The target is a cupredoxin domain-containing protein from a Geodermatophilaceae bacterium.

Target sequence: MLVGCGGGGGEDTGGDDGEAAGTITIADFAYGEPLTVAPEALIRVVNEDSASHDVDATDGTSFNTDLLGQGEELTFNAPSEEGTYDFTCSEHPQMSGQLIVAA

Starting nanobody, numbered sequentially along the chain: QVQLVESGGGLVQAGGSLRLSCTASGRTDSIYAMAWFRQAPGKEREFLATVFWSDGIAYYMDSVKGRFTISRDKGKNTVYLQMDSLKPEDTAVYYCTARLWRISQYNYWGQGTQVTVSS

The two are predicted to dock like this:
Amino acid sequence: MLVGCGGGGGEDTGGDDGEAAGTITIADFAYGEPLTVAPEALIRVVNEDSASHDVDATDGTSFNTDLLGQGEELTFNAPSEEGTYDFTCSEHPQMSGQLIVAA
Amino acid sequence: QVQLVESGGGLVQAGGSLRLSCTASGRTDSIYAMAWFRQAPGKEREFLATVFWSDGIAYYMDSVKGRFTISRDKGKNTVYLQMDSLKPEDTAVYYCTARLWRISQYNYWGQGTQVTVSS
């Protein structure tokens, strides 16, 4: 069954602000403070920059989103395993962010 | 803690150039990136360019790409903004800002320097 647009390397659910556990807001070529969420939590991503950005886990497998243009949003699910997950933008490798998964 | 002091603003004719400087003091060994923003009267503060401190890689807003160049001198703890081909629309207060850690927000700001471009 198809779900809405989203990242994370698999099928994803459509975004719903009321159900997201947290939001990654991309602005000024930065991802902001680390987000801490429960395993498998729904995470919203919003790009405020005119440049396109995505959220790609540096381990290459845990989550990888589509590119977002200005004002675009998507959702993805956090990994099921607890831990700290670094991520970057595929087009801007110096942009670095961190997702913390803890029950 | 980092303190940031901008300099180099002033009045310039359209088509002219200015170079802004911003010197960081205090806990400068933690600087991850520095950036320039500006705010024109009645407008929101807007991002212009950032430079990452370790490798000197820079990214720009499209509207200034090709006209503005951000650079840094790690030995002097200074970031620069070279502004060429200035237009009246570039008139604003220009702010220097810093992020101290890889995973951080821009939390340290200078007091700003005025740039006025006359036609």

Every structure and every gain or loss of binding here is a computer prediction, not a measurement.

Q: Is Y59R predicted to be deleterious to binding of the target?

A: Yes, severely so against the incumbent, the best design so far. The binder's Tyr59, in CDR2, rests against target Phe29, His92 and Gln94 and hydrogen-bonds to Gln94. A flexible, charged arginine probably cannot replace that ring, and the mutant finds no reliable binding position.

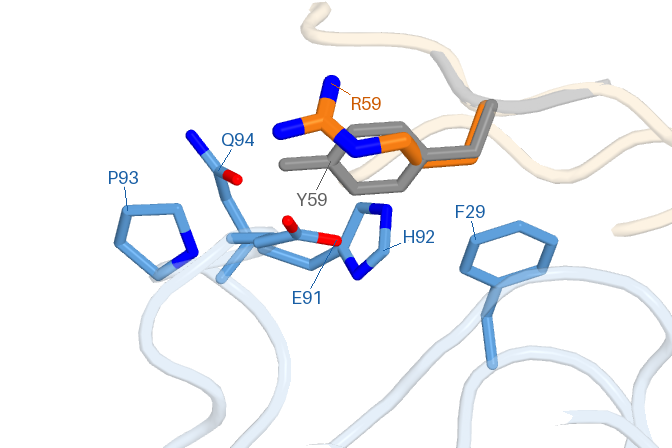
Y59R overlaid on the incumbent's pose, with the old side chain gray, the new one orange, and target residues including Phe29, His92 and Gln94 blue. In every panel, a dashed line is a polar contact in that particular model; the text follows the consensus of the predictions, so the two can differ.

Q: True or false: I57N would cost the binder some of its predicted binding.

A: True, much is lost. Ile57, also in the binder's CDR2, leans on target Gln94. With asparagine the docking becomes uncertain, perhaps because isoleucine's particular shape helps seat that glutamine.

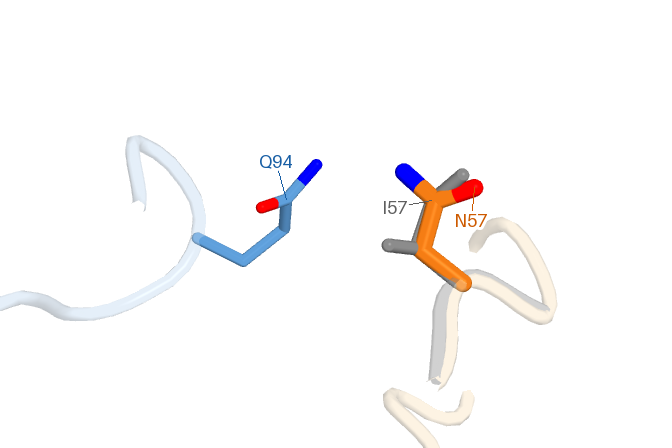
I57N overlaid on the incumbent's pose, beside target Gln94.

Q: What would you expect Y59N to do to the strength of binding, if anything?

A: Probably weaken it greatly. Asparagine can form hydrogen bonds, but it seems too short to span target Phe29, His92 and Gln94 as tyrosine does. No dependable complex emerges.

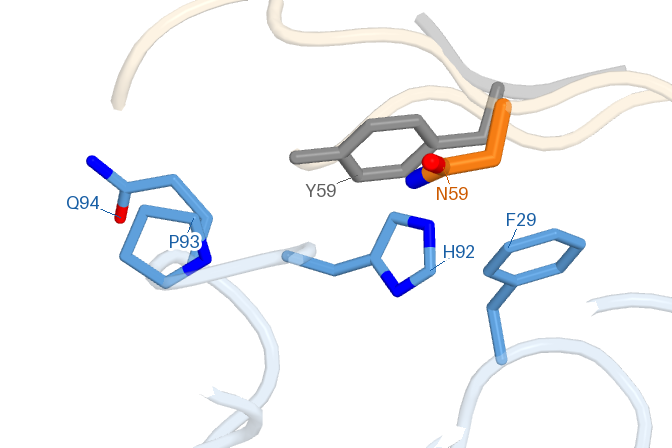
Y59N with target Phe29, His92, Pro93 and Gln94.

Q: Can R99K be regarded as beneficial for engagement of the target?

A: No, it is predicted to be highly detrimental. The binder's Arg99, in CDR3, only grazes target Phe29 and Ala30. Lysine keeps the positive charge, yet the mutant cannot be placed with confidence, a result those faint contacts do not explain.

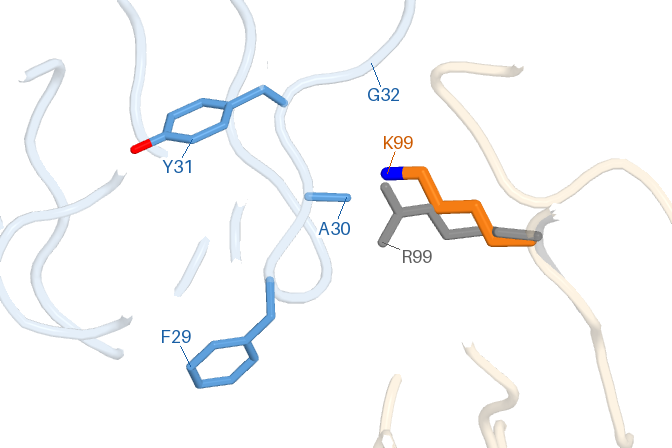
R99K overlaid on the incumbent's pose, near target Phe29 and Ala30.

Q: Is S104R deleterious to predicted binding?

A: Yes, strongly. Ser104 in the binder's CDR3 just brushes target Gly32. Arginine leaves the docking unresolved, possibly because a long side chain crowds a spot where the loop runs close to the target.

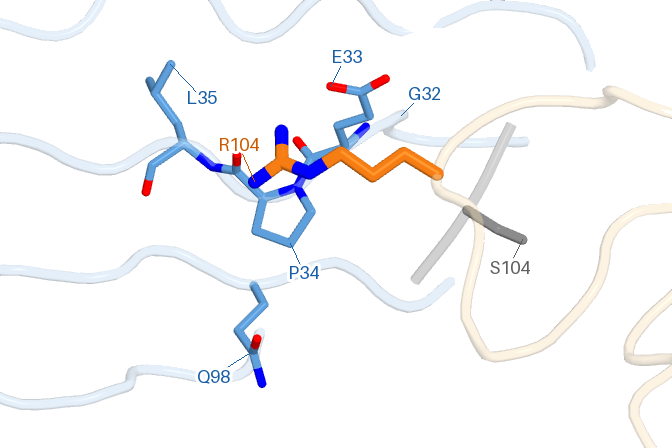
S104R overlaid on the incumbent's pose, near target Gly32, Glu33 and Pro34.

Q: True or false: R102Y would be expected to cost the binder some binding.

A: True, binding is lost. The binder's Arg102, in CDR3, forms a salt bridge with target Asp86 and both touches and hydrogen-bonds to Ser96. Tyrosine gives no trustworthy pose, perhaps because it gives up these polar links to the target's strands without compensation.

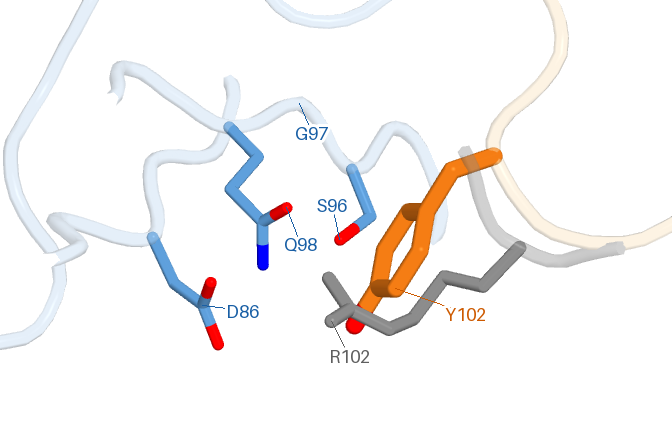
R102Y overlaid on the incumbent's pose, with target Asp86 and Ser96.

Q: How would you expect Y59P to affect the strength of binding?

A: It would probably weaken it sharply. Proline removes the aromatic surface facing target Phe29, His92 and Gln94 and may also distort the binder's backbone. The model settles on no convincing arrangement.

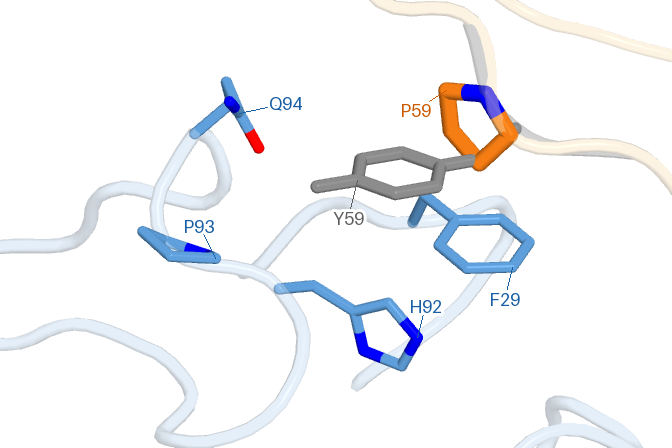
Y59P overlaid on the incumbent's pose, with target Phe29, His92 and Gln94.

Q: Can Y59A be regarded as beneficial in the model?

A: No, it is detrimental. Alanine's methyl group can reproduce neither tyrosine's broad contact nor its hydrogen bond to target Gln94, and the pose is again uncertain. The contacts do not show why it costs less than the earlier replacements here.

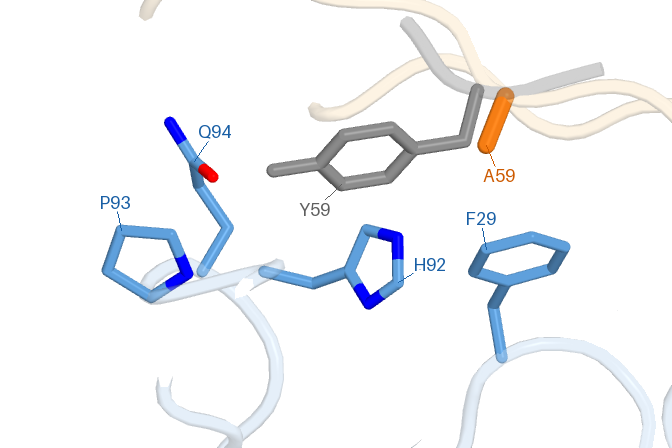
Y59A with target Phe29, His92, Pro93 and Gln94.

Q: Is Y106A expected to be deleterious to binding?

A: Yes, very. The binder's Tyr106, in CDR3, makes only glancing contact with target Asp28, yet alanine leaves no credible docking. The ring may support the loop's shape, which target contacts alone would not reveal.

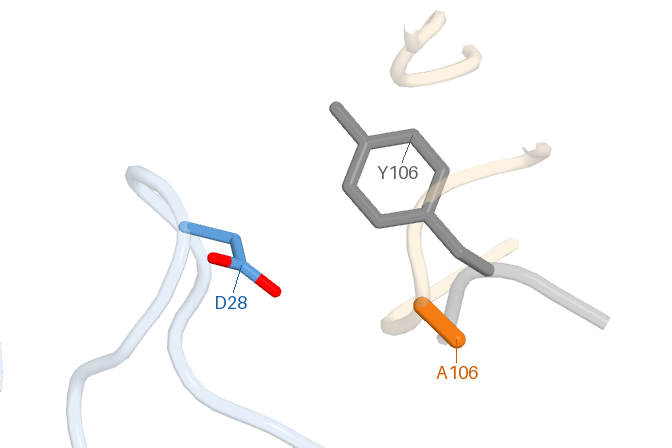
Y106A beside target Asp28.

Q: True or false: I103Y would cost the binder some of its modelled binding.

A: False; it gains binding. Ile103 in the binder's CDR3 lies across target Pro34, Ser96, Gly97 and Gln98. Tyrosine keeps all four contacts and adds a hydrogen bond to target Asp86, while the binder's Arg102 loses its salt bridge to that aspartate. A flat ring with a polar tip appears to suit this surface well enough to repay the loss. This mutant becomes the incumbent.

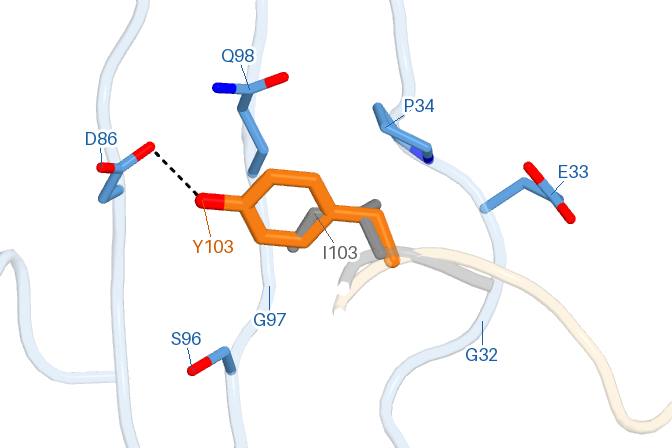
I103Y with target Pro34, Asp86, Ser96, Gly97 and Gln98.

Q: What would you expect Y59L to do to binding, now that Tyr103 is in place?

A: Probably weaken it a great deal. Leucine still meets target Phe29 and His92, but loses both the contact and the hydrogen bond with Gln94. Hydrophobic bulk alone seems insufficient here.

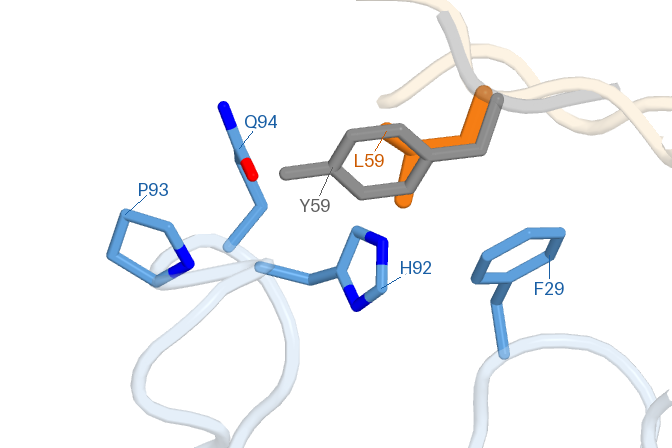
Y59L with target Phe29, His92, Pro93 and Gln94.

Q: Can I57L be regarded as beneficial for predicted engagement?

A: No, it is heavily detrimental. Leucine touches target Gln94 just as isoleucine does, so the contacts offer no explanation. Since asparagine also fares badly, isoleucine's branching next to the backbone may be what matters.

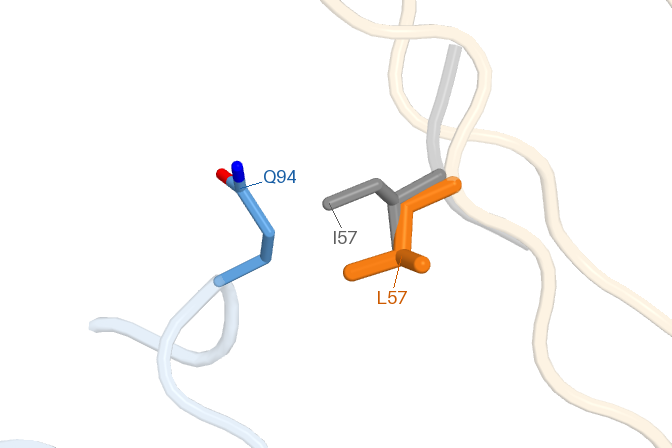
I57L beside target Gln94.

Q: Is R99S predicted to be deleterious to binding?

A: No; it is advantageous. Serine gives up arginine's light touch on target Phe29 and Ala30 and makes no lasting contact itself. However, three hydrogen bonds appear elsewhere: binder Tyr32 to target Ser96, binder Asp62 to target Ser50, and binder Gln105 to the backbone of target Gly32. Removing a long, positive side chain, which lysine does not accomplish, may let the surfaces settle together. The incumbent now carries I103Y+R99S.

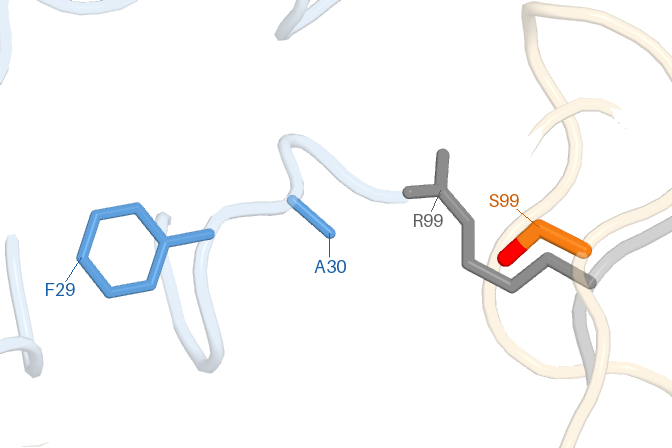
R99S near target Phe29 and Ala30.

Q: True or false: Y106R would cost the binder some of its computed binding.

A: True, and the loss is large. In this incumbent, binder Tyr106 sits against target Asp28 and hydrogen-bonds to its backbone. Arginine, despite its complementary charge, only skims Asp28 and Ala30. The binder's Arg102 regains its salt bridge to target Asp86, but binder Tyr32, Tyr59 and Asp62 lose links to target Ser96, Gln94 and Ser50, respectively. As with alanine, removing the ring seems to unsettle the wider interface.

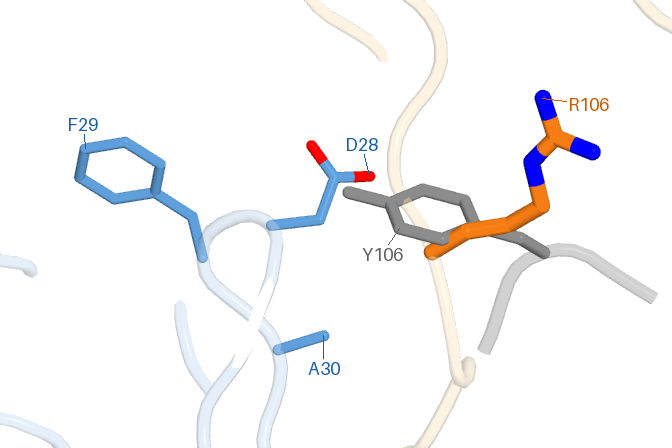
Y106R with target Asp28, Phe29 and Ala30.

Q: What effect, if any, would you expect F52D to have on binding strength?

A: Probably a steep drop. The binder's Phe52, in CDR2, nestles against target Gln94 and Met95, whereas the small, charged aspartate holds no steady contact. The binder shifts: its Tyr32 loses both hydrogen bonds, and its Phe47 leaves target Asp28. New links from framework Glu44 to target Ser50 and framework Arg45 to target Asp28 do not compensate, suggesting that the phenyl ring anchors the original pose.

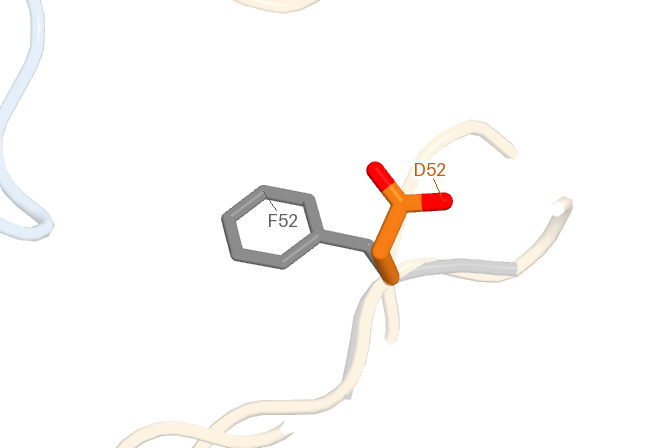
F52D with the old binder overlaid on the new pose, and no target residue close enough to be drawn.

Q: Can Y59F be regarded as beneficial for modelled engagement of the target?

A: No, it is detrimental, though less so than leucine. Phenylalanine keeps contact with target Phe29 and His92 but lets go of Gln94. Binder Tyr32 and Gln105 also lose their hydrogen bonds to target Ser96 and Gly32. Only a hydroxyl is removed, so tyrosine's tip appears to matter as well as its ring.

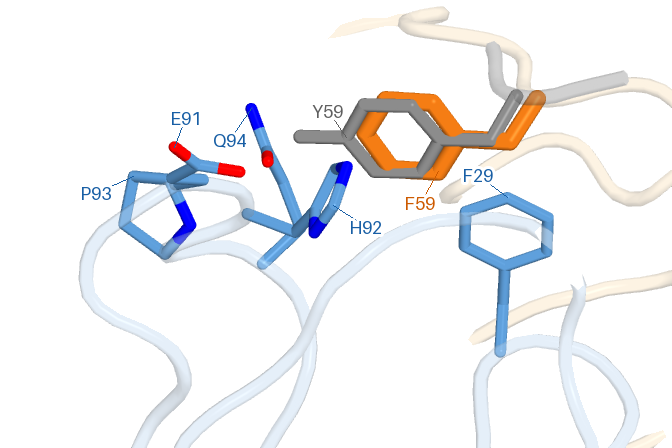
Y59F with target Phe29, His92 and Gln94.

Q: Is Q105L deleterious to predicted binding?

A: No, it is about neutral. The binder's Gln105, in CDR3, touches target Gly32 and hydrogen-bonds to its backbone. Leucine contacts target Ala30 instead, and binder Tyr32 loses its bond to target Ser96. The new nonpolar contact may offset these losses, but the change is not kept.

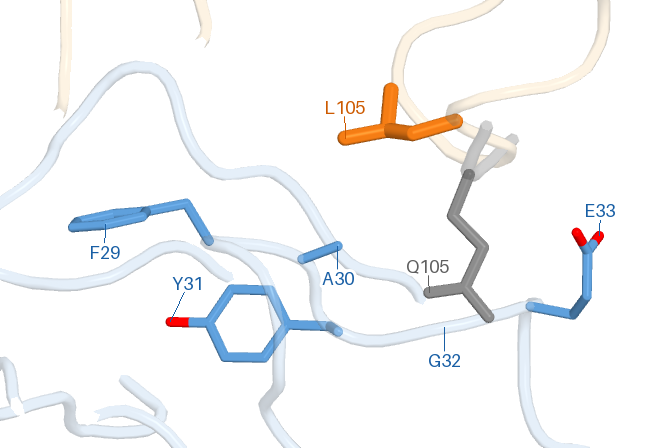
Q105L with target Ala30, Gly32 and Glu33.

Q: True or false: Y32N would be expected to cost the binder some binding.

A: True, binding is lost. The binder's Tyr32, in CDR1, hydrogen-bonds to target Ser96 and the backbone of Gln94. Asparagine, presumably too short, keeps hold of neither. Binder Asp62, Gln105 and Tyr106 also lose links to target Ser50, Gly32 and Asp28, respectively.

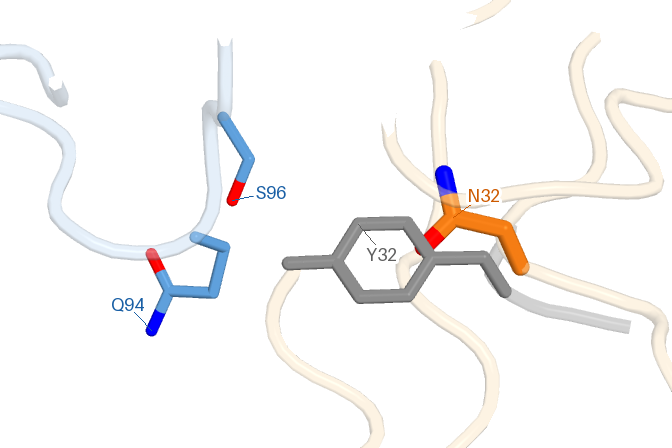
Y32N with target Gln94 and Ser96.

The best design carries I103Y+R99S. It is predicted to bind far better than the starting nanobody, with a confidently modelled interface.

Final sequence: QVQLVESGGGLVQAGGSLRLSCTASGRTDSIYAMAWFRQAPGKEREFLATVFWSDGIAYYMDSVKGRFTISRDKGKNTVYLQMDSLKPEDTAVYYCTASLWRYSQYNYWGQGTQVTVSS

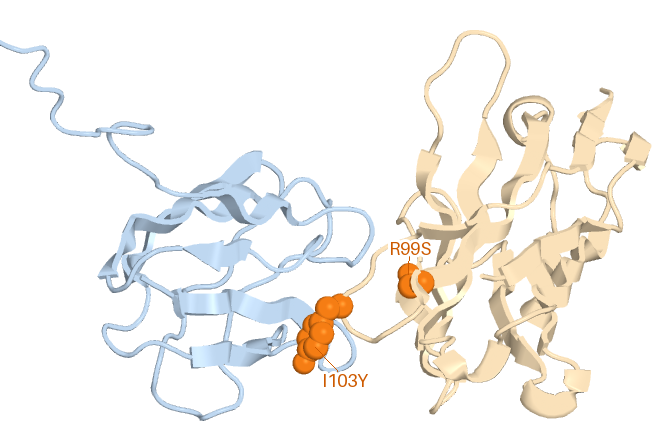
The whole final complex, with the target pale blue, the binder pale orange and the changed side chains as orange spheres.

The predictions favor a binder that surrounds target Gln94 with precisely shaped side chains: tyrosines at 32 and 59 for reach and hydrogen bonding, phenylalanine at 52 and isoleucine at 57. At target Asp28 they favor the binder's Tyr106, accompanied by framework Phe37 and Phe47, whose roles are untested. Across target Pro34 and the strand from Ser96 to Gln98, they prefer a tyrosine at 103 that also reaches Asp86.

Elsewhere in CDR3, the predictions favor small serines at 99 and 104 and arginine over tyrosine at 102, while 105 accepts glutamine or leucine. They argue against stripping out the interface's aromatic rings, adding positive charge simply because the target is acidic, and assuming that a conservative swap is harmless.